# Refining a nanobody against Peptidase S24, swap by swap

The nanobody in this study covered a surface of Peptidase S24, from a Verrucomicrobiota bacterium, built mostly from β-strands. Aromatic and aliphatic side chains formed a hydrophobic patch there, accompanied by charged and polar residues, several of them in loops.

Target sequence, possibly one domain of the protein: MKNADIHTGGSGGGFPSPAEHFPKGSLSLDDYLVKRPAATFFMRMEGEALVLQGICPGDILVVDRSLAPAPGDLAVVVVENEYLVRVWRKGKDGGVRLEAANPAFEPIDVPPRHPVDLFGKVTAVVRKL

Starting nanobody: QVQLQESGGGLVMTGGSLRLSCAVSGRTVSSLSMAWFRQAPGKEREFVSGMTASDGSTYSADSVKDRFTISRDKTKNTVYLQMNSLKPEDTAVYYCAATPFFLDGPPQFENPYKYWGQGTQVTVSS

Predicted complex (target, then binder):
Amino acid sequence: MKNADIHTGGSGGGFPSPAEHFPKGSLSLDDYLVKRPAATFFMRMEGEALVLQGICPGDILVVDRSLAPAPGDLAVVVVENEYLVRVWRKGKDGGVRLEAANPAFEPIDVPPRHPVDLFGKVTAVVRKL
Amino acid sequence: QVQLQESGGGLVMTGGSLRLSCAVSGRTVSSLSMAWFRQAPGKEREFVSGMTASDGSTYSADSVKDRFTISRDKTKNTVYLQMNSLKPEDTAVYYCAATPFFLDGPPQFENPYKYWGQGTQVTVSS
């Protein structure tokens, strides 16, 4: 269970301390990316709806089901029994507008009387090379 | 749209073997976490065995882990459940289920699974 010594701080200096001053531990990407494990799921991005935001097919999305998206956030939603990943926007009359980051994809307008079937908010994207 | 179709159920004697199949359409099987659930009469549906979308690793419930094996054939876009050493307690309707989501393994509860097959009956007689 050894780790790389990764140093962080306001000054950007090293972490030269003996274990005595600061607890030693590995940098855990899982701990950094997953704040609420019981509410967090992973999925792969499929299709090209978000390519202009640099999110490509095969990327792993970190999805937190405990969070509601704000305008501009990425959300996983269910539309016509399919999972989609879209940019959450305010729509007309209190509804929701779901946008792609790709002009080849039409926005989806969801009226207020048919609430969006929200799965969760995308909080991170991970790409393994 | 993702659709799942189970097959291979039937009547088998105690100690026998059976292989269930789940044909997947609408998505590549490797892009989905796949699981088998079962429901015996009067009981809640329970997780049996699953395979994660992330790397294809598998997990089976303790009650079946030494007897049942989940696998997939990417060419046929199909998931299998090989059931060996069957017991009367294995009698149930078996369902194939799928989700694009994964954890450190396949999700073991129904919630994340949106796509379900119709079920196939397995009856184990003494």

All structures and binding effects were predictions from computer-built interfaces, and none was measured. Residues are numbered sequentially along each chain, not by an antibody scheme.

In the starting model, the binder's CDR3 lay against target residues including F41, F42, M43, Y83 and F119. R27 of CDR1 formed a salt bridge with target E46, and S54 of CDR2 made a backbone hydrogen bond with target R44.

## 1. P100G

The first design carried P100G in CDR3, and its predicted affinity was far lower than that of the start. The proline had rested against target Y83, whereas the glycine variant could not be placed reliably on the target. Glycine removes both a nonpolar ring and a restraint on the backbone, and either loss may have mattered. The starting design was retained.

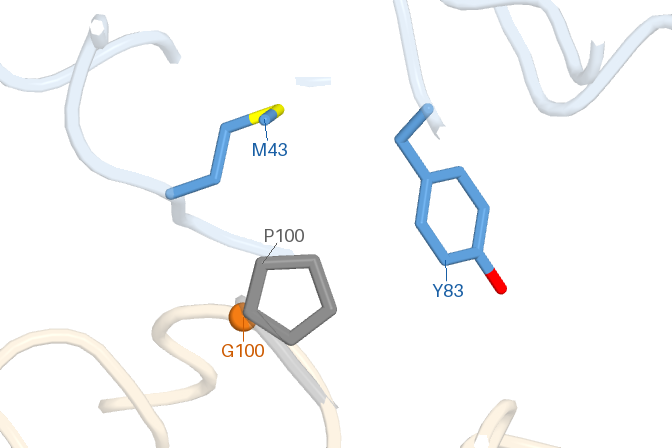
P100G overlaid on the earlier pose near target M43 and Y83, with the old side chain in gray, the new in orange and target residues in blue. Here and below, any dashes link polar atoms that lie close in one sampled model; some don't hold up in repeat predictions, and the text doesn't count them.

## 2. F101A and F102L

Together, the CDR3 swaps F101A and F102L were computed to be strongly unfavorable. Binder F101 had contacted target F41, M43, V76, Y83 and F119. Binder F102 had touched target F42, M43 and I60, and shared a backbone-to-backbone hydrogen bond with F42. No dependable binding mode emerged, and the pair was dropped. Shrinking both rings probably cost hydrophobic packing, though the effect could not be divided between them.

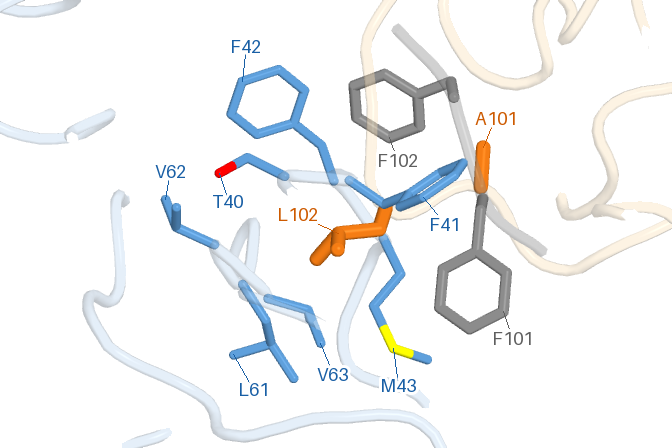
F101A and F102L superimposed on the earlier pose, with target residues including F41, F42, M43 and V63.

## 3. S31N and Y115Q

The predicted effect of combining S31N in CDR1 with Y115Q in CDR3 was positive. Binder S31 had only grazed target E46, while the longer asparagine hydrogen-bonded to it. At position 115, tyrosine's packing against target Y83 gave way to a hydrogen bond from glutamine to the backbone of target N81.

Elsewhere, binder P100 gained contact with target M43, binder F101 reached target V63, and binder P112 formed a backbone hydrogen bond to target Y83. Neither swap could be credited alone, and both were carried forward in the best design so far.

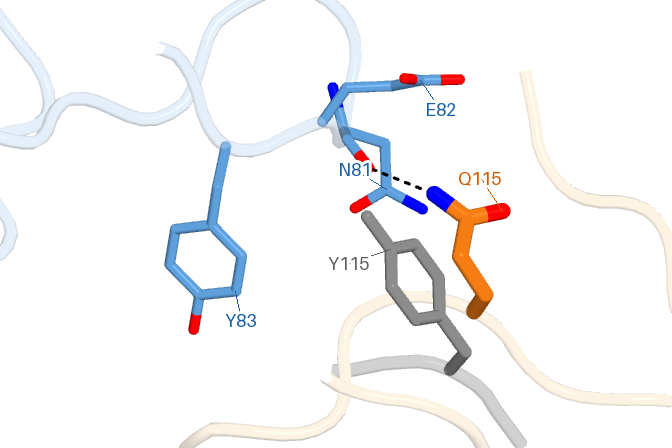
Y115Q beside target N81, E82 and Y83.

## 4. N31R and K114Y

With N31R in CDR1 and K114Y in CDR3, predicted affinity was much lower than for design 3. Binder N31 had hydrogen-bonded to target E46, while binder K114 had lain against target N81 and Y83 and made a backbone hydrogen bond to N81. Arginine might seem a natural partner for a glutamate, but the modelled complex was too uncertain to show new contacts or which swap was responsible. Neither was kept.

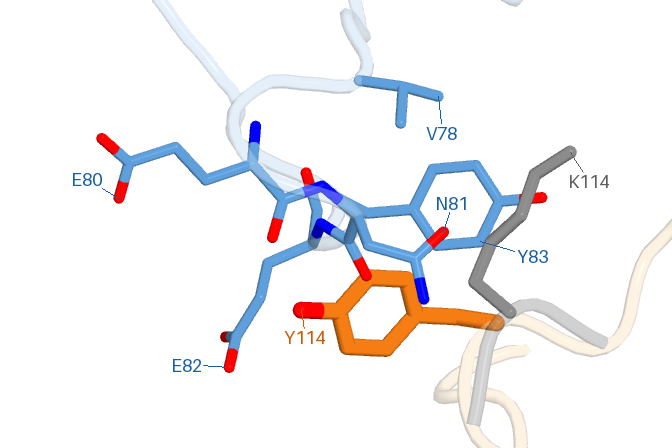
K114Y overlaid on the earlier pose, with target V78, E80, N81, E82 and Y83.

## 5. F101Y

The CDR3 swap F101Y had a large negative predicted effect. The phenylalanine had sat among target F41, M43, V63, Y83 and F119, and the tyrosine variant found no convincing placement. One added hydroxyl may have been costly because these largely nonpolar surroundings offered it little room or no hydrogen-bond partner. Phenylalanine stayed.

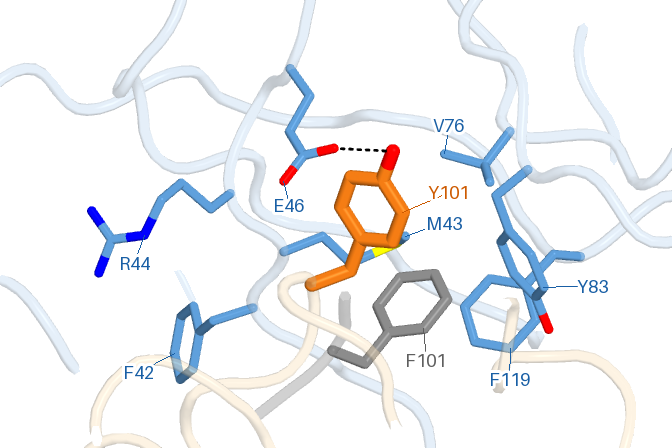
F101Y with target residues including F42, M43, V76, Y83 and F119.

## 6. Q115L

Q115L, in CDR3, was computed to be strongly favorable. The glutamine's hydrogen bond to the backbone of target N81 was replaced by leucine packing against N81 and Y83. Binder V2, in the framework, gained backbone hydrogen bonds with target N81, and binder T99 gained a hydrogen bond to target Y83. Meanwhile, binder S54, F109 and N111 lost their respective contacts with target R44, F41 and R65.

A medium-sized nonpolar side chain apparently suited this spot, perhaps letting the binder's N-terminus settle against the target loop. This became the best design so far.

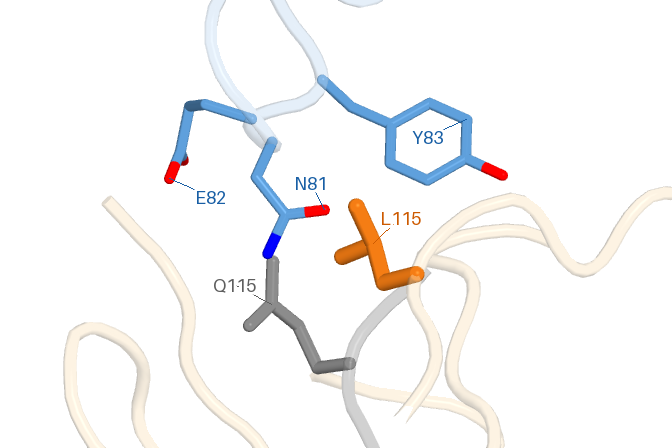
Q115L next to target N81, E82 and Y83.

## 7. N31Y and P100L

Pairing N31Y in CDR1 with P100L in CDR3 gave far lower predicted affinity than design 6. Binder N31 had touched and hydrogen-bonded to target E46, and binder P100 had nestled against target M43 and Y83. Both replacements were bulkier and may have crowded the interface, but without a trustworthy model their roles could not be separated. The pair was discarded.

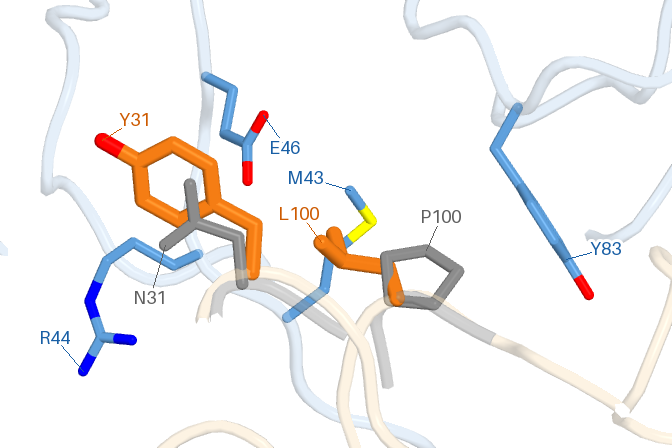
N31Y and P100L superimposed on the earlier pose, with target M43, R44, E46 and Y83.

## 8. P100L

On its own, P100L was computed to be highly unfavorable. No reliable complex replaced the one in which the proline met target M43 and Y83, so this swap sufficed for a loss like that of design 7. Because leucine is also nonpolar, the position seemed to depend on proline's compact shape or backbone restraint. Design 6 was retained.

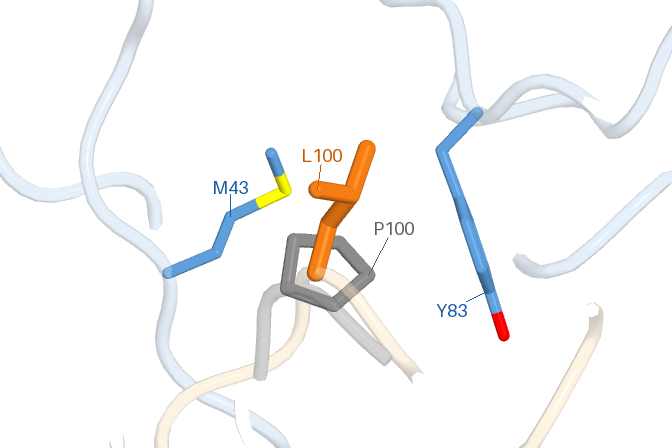
P100L laid over the earlier pose beside target M43 and Y83.

## 9. A53E

The predicted effect of A53E, in CDR2, was negative. Alanine had made only marginal contact with target R44, and glutamate formed a salt bridge with it, so the contacts did not explain the result. One possibility is that the new ion pair failed to repay the cost of stripping water from both charges. The swap was not kept.

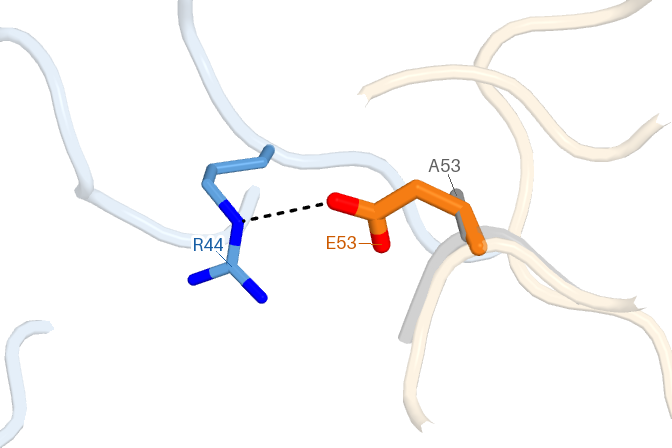
A53E beside target R44.

## 10. F101V

Predicted affinity was lower with F101V in CDR3. Phenylalanine had reached target F41, F42, M43, V63, Y83 and F119, of which valine retained only F41 and F119. Binder Q1 gained a hydrogen bond to target E80, evidently without compensating. Valine was probably too small to span the hydrophobic patch, and design 6 remained the best design so far.

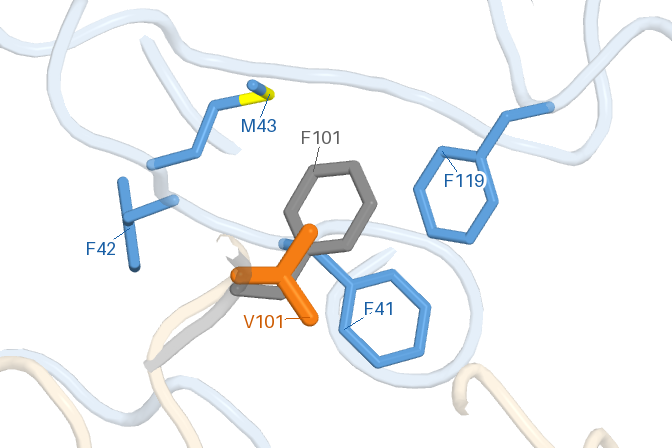
F101V with target F41, F42, M43 and F119, the earlier binder overlaid on the new pose.

## 11. L115Y

L115Y restored the original CDR3 tyrosine and was computed to be strongly unfavorable. Leucine had fitted against target N81 and Y83, while this variant had no well-defined placement. The larger ring may have fitted less well, but tyrosine had packed against target Y83 in the starting model, so bulk alone was an incomplete explanation. Leucine stayed.

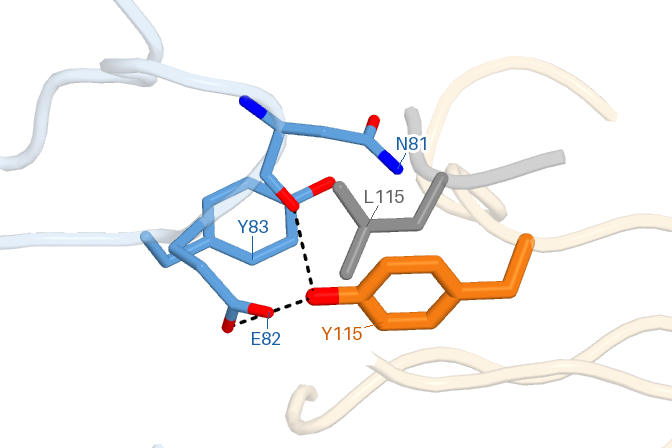
L115Y near target N81, E82 and Y83.

## 12. L115N

At the same position, L115N had a large negative predicted effect. Asparagine only brushed target N81 and lost leucine's contact with Y83. The hydrogen bonds from binder V2 to target N81 and from binder T99 to target Y83 also vanished, although binder Q1, S54 and F109 picked up contacts with target E82, R44 and F41, respectively. Since the two side chains are similar in size, the comparison pointed to leucine's nonpolar character. The swap was dropped.

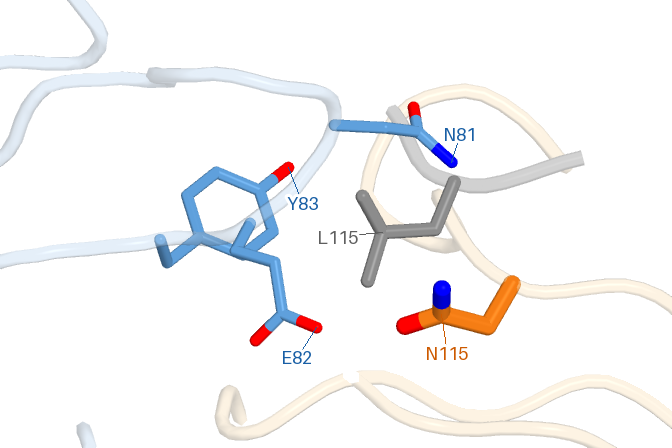
L115N alongside target N81, E82 and Y83.

## 13. P100N

The design with P100N in CDR3 had much lower predicted affinity. Proline had contacted target M43 and Y83, and the asparagine variant could not be positioned with confidence. Flexible, nonpolar and polar replacements had now fared alike, suggesting that proline's ring held the loop in a suitable shape. Design 6 stood.

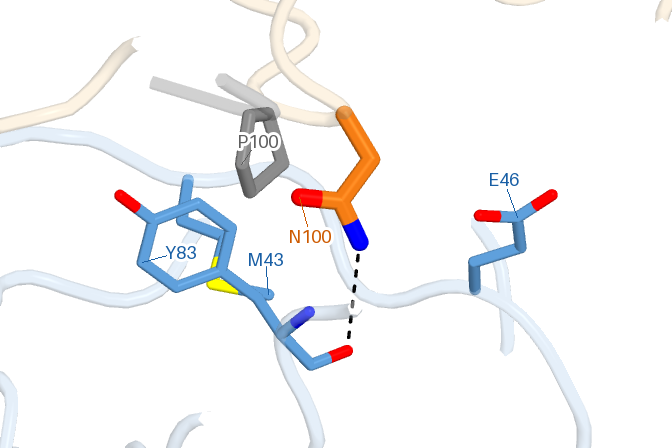
P100N with target M43, E46 and Y83.

## 14. R27H

The design with R27H in CDR1 had higher predicted affinity. Arginine had formed salt bridges with target E46 and E82. Histidine instead hydrogen-bonded to E46, and binder Q1 gained a hydrogen bond to target E80. The shorter, less flexible side chain may have been easier to accommodate by these acidic loops, though the contacts did not clearly explain the gain. This became the best design so far.

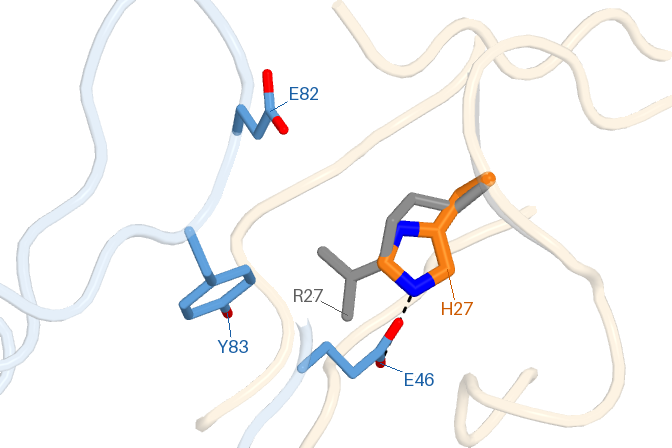
R27H near target E46, E82 and Y83.

## 15. P100L

Made again, now alongside H27, P100L was computed to be highly unfavorable. The proline had still lain against target M43 and Y83, and leucine again left the complex unresolved. The change in CDR1 had apparently not relaxed the demands on CDR3, so proline was kept.

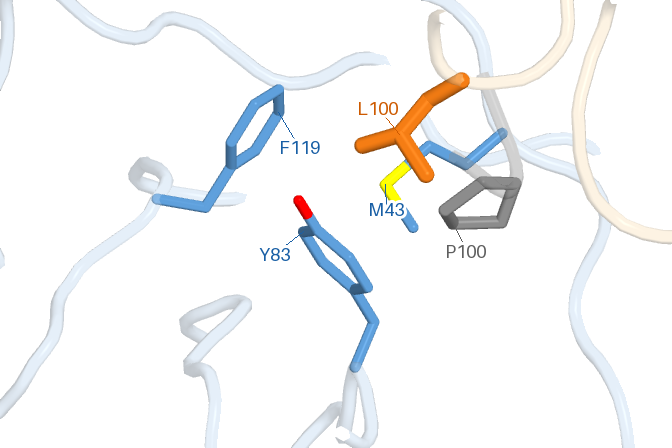
P100L with target M43, Y83 and F119.

## 16. N31Y

For N31Y alone, in CDR1, the predicted effect was strongly negative. Asparagine had rested against target E46 in design 14, and the tyrosine variant yielded no credible binding mode. Room at this position was probably limited, which would also fit the earlier paired swaps that placed arginine or tyrosine here. Asparagine stayed.

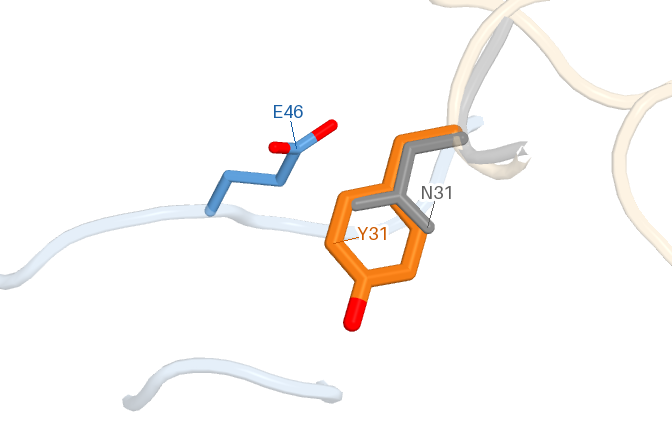
N31Y overlaid on the earlier pose beside target E46.

## The final design

Design 14 was the best overall, with a confidently modelled interface and far higher predicted affinity than the start. Its net swaps were R27H, S31N and Y115L.

Final sequence: QVQLQESGGGLVMTGGSLRLSCAVSGHTVSNLSMAWFRQAPGKEREFVSGMTASDGSTYSADSVKDRFTISRDKTKNTVYLQMNSLKPEDTAVYYCAATPFFLDGPPQFENPYKLWGQGTQVTVSS

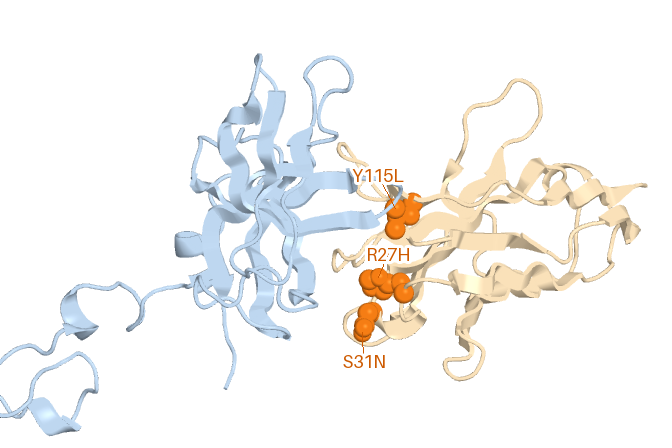
The whole final complex, with the target in pale blue, the binder in pale orange and side chains that differ from the start as orange spheres.

## What this target wants from a binder

The predictions favored a hydrophobic CDR3 core on the target's strands. That meant proline at binder position 100, against target M43 and Y83, and phenylalanine at 101, spanning the patch around target F41, M43 and F119. Binder F102 added packing and a backbone hydrogen bond with target F42, though it was never changed alone. At binder position 115, beside target N81 and Y83, leucine was preferred to glutamine, asparagine and tyrosine.

Near target E46, the predictions favored modest polar side chains: histidine at binder position 27 and asparagine at 31, although the benefit of the latter was never isolated. They argued against replacing P100, shrinking F101 or giving it a hydroxyl, and placing a bulky ring at 31. Salt bridges were a poor guide, since predicted affinity was lower when one was added at binder position 53 and higher when those at 27 were given up.